# A minibinder against dTDP-6-deoxy-L-talose 4-dehydrogenase

The starting design is an 88-residue minibinder that lays four strands against a loop-rich surface of bacterial dTDP-6-deoxy-L-talose 4-dehydrogenase (NAD+). All structures and binding effects described here are computed predictions, not laboratory measurements.

Target sequence: MPHIALTGATGFIGRHVLAELTARGFDVVAATRGDGTALPQYENVRWVTLDIASAPEQAFERLGMPDTLIHLAWGGLPHYRARHHFETELPAHYSFLRQMVRAGVKSVLVSGTCLEYGLRSGALREDDPTAPVTPYGFAKDALRRQLEFLQRDSGFNLTWARLFFMHGEGQAATSLLPQLQQAVERGDPTFGMSRGDQLRDYLSVAEVARHLVTLALSGKNPGPVNVCSGVPRSVRGLVEQWLSDNDREIALDLGRYPYPDYEPMAFWGARNKLDSVLERQ

Starting design: MEDKDYRLKVKKQNGEKQAVLIVLKENVEKYEEILDKLIGELGVKEIFILLEDMTKEFVEKMEELVEKLEKKYKGKVDLNLIVETVKR

Predicted complex (target, then binder):
């Protein structure tokens, strides 16, 4: 029975990962930054307060001396251009992870980001060169490289889970689909968005959580793995599908907002490596 | 007929032009004309063509078109045909 610790457990992805772990019957030590929000109560879950960015002492013992760490915590989102990512987060998270593997963690999963690929378009493969253009993407890519060097001296398995776009319960209210839902619920006459012709890779957060748990418990050492659908979809198509799936209507005010300048028009994850690690073809 | 046979967006990134063509109606000749102009006249270097819920016959015609244009414009464009044939 693995001893599992989960950081970022109250975040969007983390709450779904926690639910998946408990549904599979695992005991989990779950970390939160301690904001006073009610925590989901599971019989198999012990909560601890831990702020990675503050470089906490005795983190290994406080997390229950885990052999498996699912590390989803990261501060400063969604401000991808803030230097905070490499000035504060990067050094703190490397120090934390080094402490954990040196103390006895055997399996580490860390959430990465498709932003590590930079402005590369099309099907993104894990062996493509990274070229981040944001401080966030840079810091994540740098952390991955630091951990790969650390592996030369420490015996642990690494899954670097490069996340693409996702949706589901608990997503930030400022995100596209929650804003769409709110506009519909308010009875707004229109919903403003970009033209929505960009192509992105979307996966439900529940499916992301299932993949992250399976990867973390696989016993494998894959390094970078895209956690993705493998299927590019237009953002407008996603919005229209959401409306259809929920039997809702709203007029779209297309072109109200520009596309982000730090993303290509079309990119998605190649899913071949994910399928191989999951033992699926 | 319909002005809304497709959606097209062209964007310049790092000094090079990219295009996304989202096909809404099955009309191979229209898309050949559009793609020829994007590559030959506008100098677009990378094109993504999305086919969603299209007939097998149309998909095969679009595959042939992409092969034809890749041969015609060898080395000048990267054409990406994305085929989604399943409808729920």

On the binder's first strand, Arg7 forms a salt bridge with target Asp197, while Lys9 and Lys11 lie against target Met265. Binder Val20 and Ile22 meet target Leu199 and Asp197 respectively, and binder Phe48 and Ile82 share target Trp268. Substitutions are always in the binder, and residues numbered above 88 belong to the target. Each variant is compared with the working design, the best so far.

## The sheet face and its neighboring loop

Arg7His + Glu46Asp + Phe48Leu changes the Asp197 salt bridge partner, a glutamate grazing target Ser121, and the ring against Ser121, Gly122, Ala266 and Trp268. The predicted outcome for target engagement is a loss. The variant cannot be placed reliably, perhaps because histidine lacks arginine's reach and steady charge while leucine covers less surface than phenylalanine.

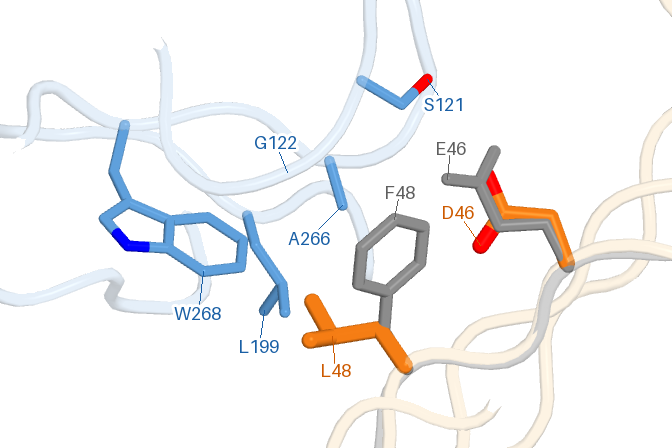
Phe48Leu and Glu46Asp are overlaid on the earlier pose near target Ser121 and Trp268, with old side chains gray, new ones orange and target residues blue. Only one of the repeated predictions is pictured each time, with dashes for its possible hydrogen bonds; some don't hold up in repeat predictions, and the text doesn't count them.

Thr85Asn alters a loop residue with no lasting target contact. For modelled binding it is beneficial, and it enters the working design. Asn85 makes no lasting contact either. Elsewhere, binder Gln18 gains a hydrogen bond to the Met265 backbone and Gln13 leaves Pro264, shifts that do not clearly explain the gain.

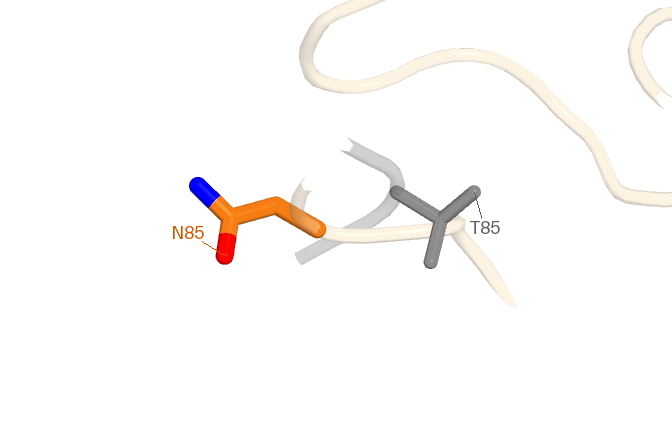
Thr85Asn is shown with no target residue close enough to draw.

Ile22Arg + Glu46Arg + Leu50Lys + Ile82Leu replaces Ile22 on target Asp197, Glu46 near Ser121, Leu50 brushing Leu199 and Pro232, and Ile82 on Pro232 and Trp268. The computed binding call is a large loss. No dependable pose emerges, possibly because three new positive charges are costly to bury on a partly hydrophobic face.

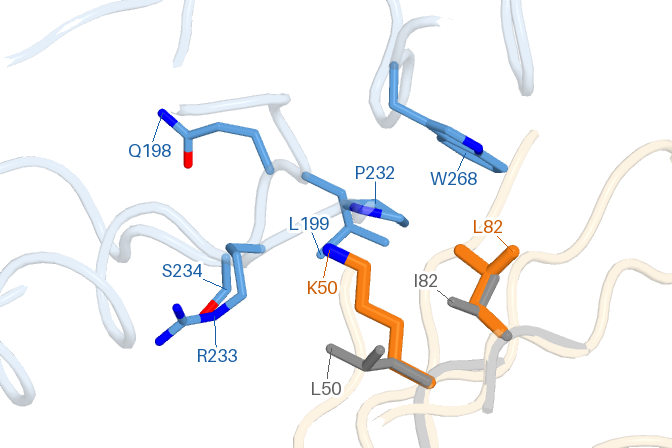
Ile82Leu and Leu50Lys are overlaid on the earlier pose near target Leu199, Pro232 and Trp268.

## The first strand, facing Asp197 and Met265

Arg7Leu + Glu84Gly exchanges the arginine paired with target Asp197 and the glutamate resting on Val231. Predicted binding afterward is sharply reduced, and the docking becomes uncertain. Leucine cannot form the salt bridge and glycine may loosen the fourth strand, so either could contribute.

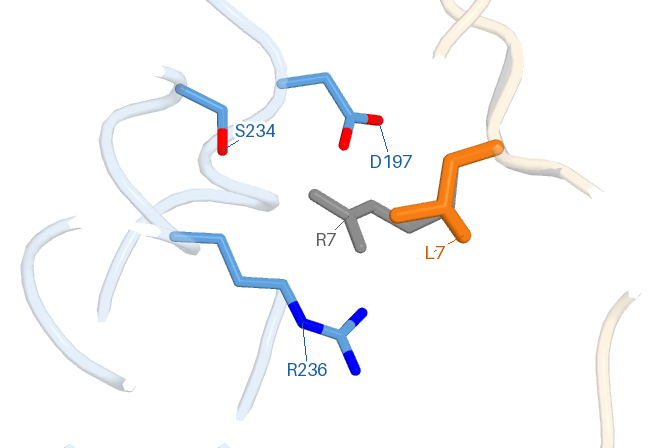
Arg7Leu is overlaid on the earlier pose beside target Asp197 and Arg236.

Lys11Ile + Phe48Gln + Ile82Trp changes both partners of target Trp268, plus a lysine that touches Asp261 and Met265 and hydrogen-bonds to the Pro260 and Glu263 backbone. The modelled outcome for engagement is a large loss, with no trustworthy placement. A polar glutamine and a bulky tryptophan may fit poorly around Trp268, and isoleucine cannot supply the lysine's hydrogen bonds.

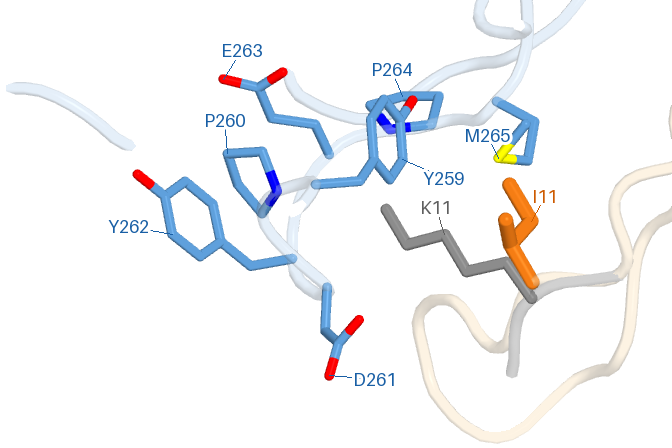
Lys11Ile is overlaid on the earlier pose beside target Pro260, Glu263 and Met265.

In Lys9His + Asn14Leu, the old lysine lies against target Met265 and the asparagine has no regular partner. The pair is beneficial for predicted binding and is carried forward. His9 keeps Met265, adds Tyr259 and hydrogen-bonds to Asp197, while Leu14 reaches Leu119. Either the new polar bond or the wider nonpolar contact could account for the gain.

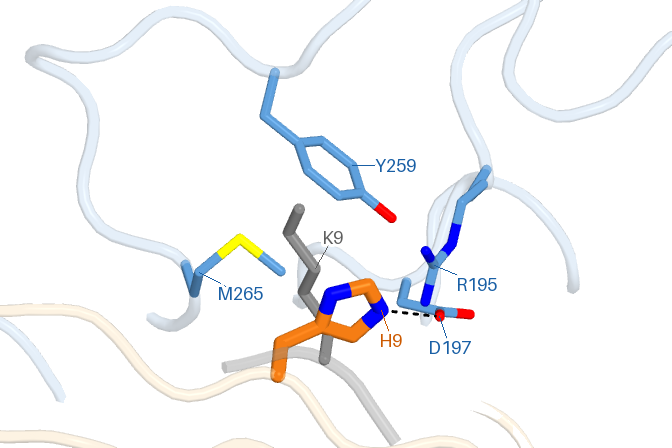
Lys9His is shown with target Asp197, Tyr259 and Met265.

Arg7Trp + Gln18Tyr + Leu50Trp puts aromatics in place of the Asp197 salt bridge, a hydrogen bond to target Ser121, and a light touch on Leu199 and Ser234. The computed call is a large loss. The complex is poorly defined, suggesting that the rings crowd the interface or fail to replace its polar links.

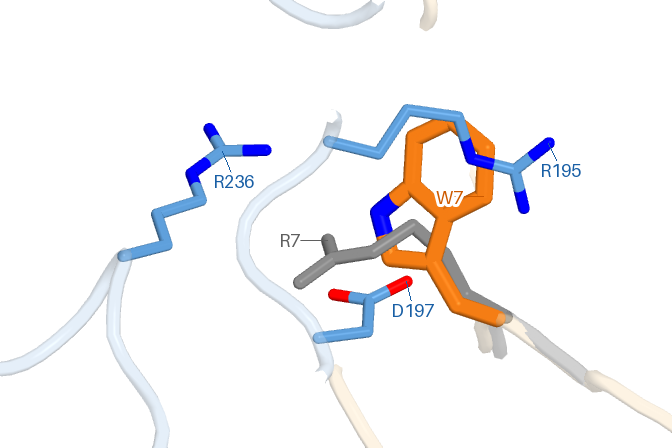
Arg7Trp is overlaid on the earlier pose near target Arg195, Asp197 and Arg236.

Arg7Thr + Lys11Asn + Phe48Ile changes the residues meeting target Asp197, the Glu263 backbone and Met265, and the Trp268 patch. Expected binding falls steeply, and no pose can be trusted. All three replacements are shorter and may not reach those partners.

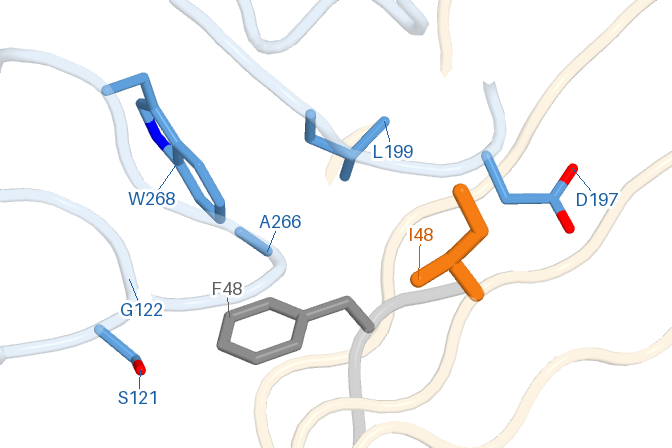
Phe48Ile is shown with target Ser121, Gly122, Ala266 and Trp268.

## Around Leu119, Ser121 and Trp268

Lys11Tyr + Gln13Leu + Val20Ile + Glu46Lys involves Lys11 at target Glu263 and Met265, Gln13 on Pro264, Val20 on Leu199 and Met265, and Glu46 skimming Ser121 and Gly122. The predicted outcome is an improvement, and all four are kept. Tyr11 retains Met265 without the backbone bond, Leu13 adds Leu119, Ile20 adds Ala266, and Lys46 only grazes Ser121. Broader hydrophobic coverage plausibly outweighs the lost hydrogen bond.

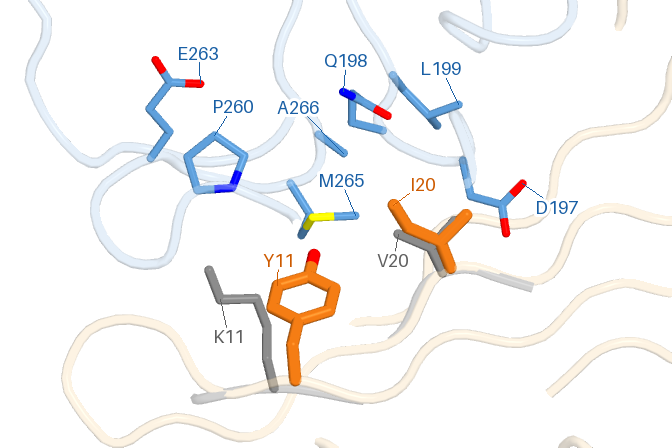
Val20Ile and Lys11Tyr are shown with target Leu199, Glu263, Met265 and Ala266.

Asp3Thr + Asn80Thr alters a loop residue and a fourth-strand residue, neither in sustained contact with the target. For modelled binding, the pair is harmful. Thr80 now meets Trp268 and Thr3 stays free, while binder Arg7 loses its close packing with Asp197. That shift may matter, but the contacts leave the cause unclear.

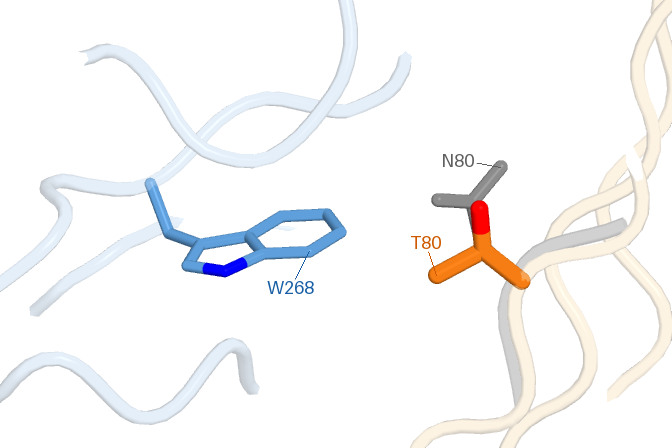
Asn80Thr is shown beside target Trp268.

Tyr11Ala + Glu84Asp shortens the side chains lying on target Met265 and Val231. The computed binding call is a large loss. Ala11 still touches Met265, but Asp84 hardly reaches Val231; binder Ile20 loses Ala266 as Leu13 picks up Tyr262. Alanine probably covers the methionine less fully than a ring does, though the two substitutions cannot be separated.

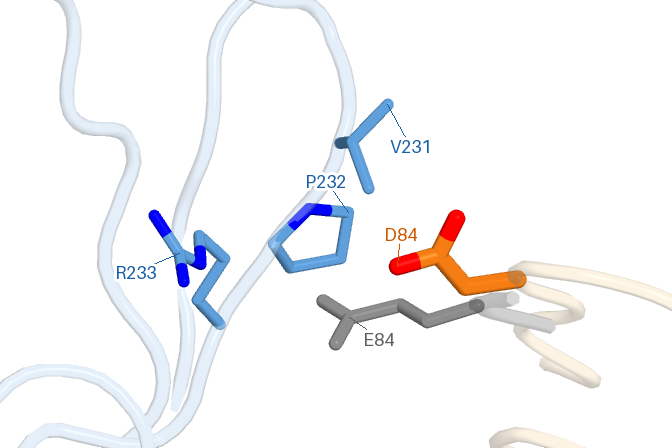
Glu84Asp is shown with target Val231, Pro232 and Arg233.

Gln18Glu + Lys74Pro changes a hydrogen-bond partner of target Ser121 and a loop residue without lasting contacts. Predicted binding improves, and both join the working design. Glu18 keeps the bond, Pro74 remains unengaged, and binder Lys46 now bonds to Ser121's side chain and backbone. Ile20 gives up Leu199 and Glu84 gives up Val231. Glu18 may help orient Lys46, although proline could also stiffen its loop.

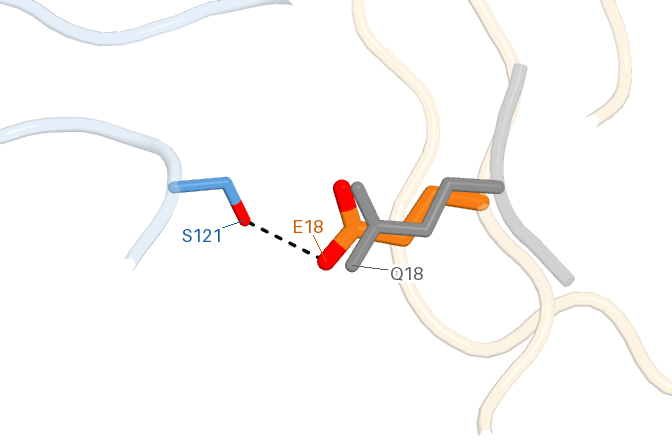
Gln18Glu is shown beside target Ser121.

## The Asp197 site and the interface rim

Arg7Lys + Glu52Val swaps the arginine at target Asp197 for another cation and replaces a glutamate that has no stable partner. The modelled outcome for engagement is a loss. The binder sits differently, with Lys7 making no persistent contact and Val52 brushing Ser121 and Gly122. Positive charge alone seems insufficient at position 7, where arginine's longer reach and forked tip may suit the carboxylate.

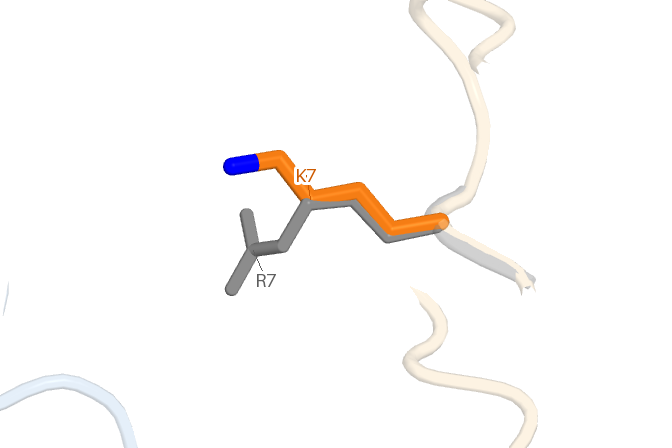
Arg7Lys is shown with the old binder overlaid on the new pose and no target residue close enough to draw.

Asp5Asn + Glu52Val + Glu84Val removes three acids, of which only Glu84 holds the target, now through a salt bridge to Arg233. The set is beneficial for predicted binding and is retained. Val84 lightly touches Val231 and Pro232, while Asn5 and Val52 stay free. Binder His9 trades Asp197 for Met265, Ile20 regains Leu199, and Glu2 loses a salt bridge to Arg195. Valine's preference for strands or the reduced negative charge may help; the contacts alone do not settle it. Val52's presence here also points to Arg7Lys as the likelier cause of the preceding loss.

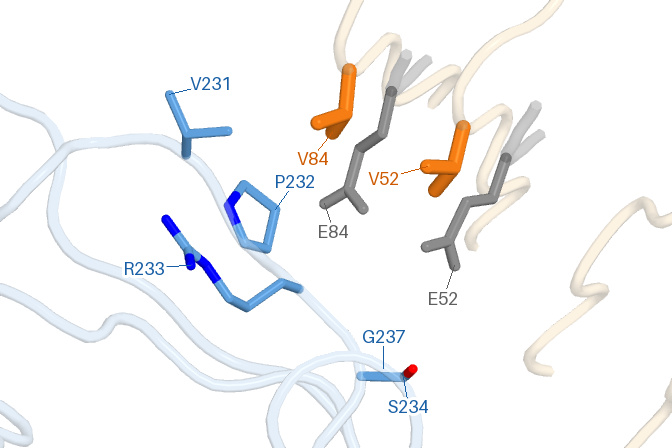
Glu84Val and Glu52Val are shown with target Val231, Pro232 and Arg233.

Leu14Asn + Val52Glu + Met54Lys replaces the leucine on target Leu119 and two residues without regular contacts. Expected binding is essentially unchanged, so the working design stands. Asn14 hydrogen-bonds to the Leu119 backbone, binder His9 returns from Met265 to Asp197, and Arg7 lies closer against Asp197. These exchanges may roughly cancel.

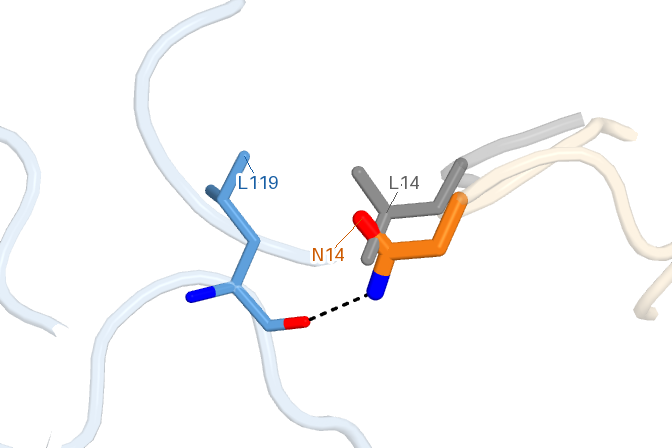
Leu14Asn is shown beside target Leu119.

## The whole interface

The best design overall is the one completed by Asp5Asn + Glu52Val + Glu84Val. It also carries Lys9His, Lys11Tyr, Gln13Leu, Asn14Leu, Gln18Glu, Val20Ile, Glu46Lys, Lys74Pro and Thr85Asn. Its predicted binding is far better than the starting design's, and its interface is modelled with confidence.

Final design: MEDKNYRLHVYKLLGEKEAILIVLKENVEKYEEILDKLIGELGVKKIFILLVDMTKEFVEKMEELVEKLEKKYPGKVDLNLIVVNVKR

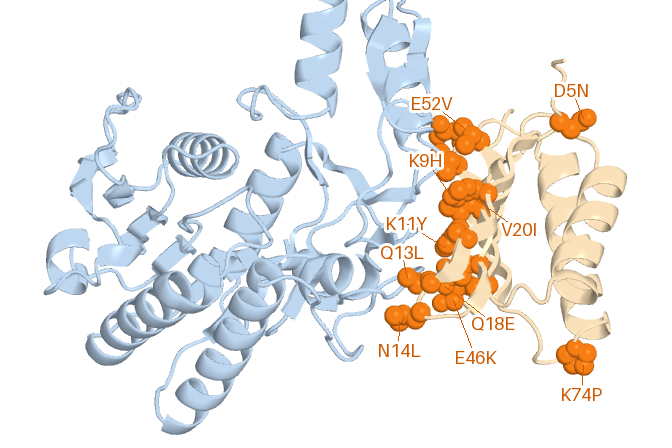
The final complex shows the target in pale blue and the binder in pale orange, with side chains that differ from the start as orange spheres.

The predictions favor a binder that keeps Arg7 paired with target Asp197, with Ile22 alongside, and holds Phe48 and Ile82 against target Trp268. Every variant that replaces one of these fares worse, although always in company with other substitutions. Around them, the favored designs cover target Met265, Pro264, Leu199 and Leu119 with rings at binder positions 9 and 11 and aliphatic side chains at 13 and 20. They offer target Ser121 hydrogen bonds from Glu18 and Lys46, while position 14 appears to accept leucine or asparagine.

The same predictions argue against replacing Arg7, even with lysine, or trading Phe48 for a smaller or polar residue. They also disfavor combinations that shorten position 11 or bring positive charge or extra bulk to positions 22, 50 and 82.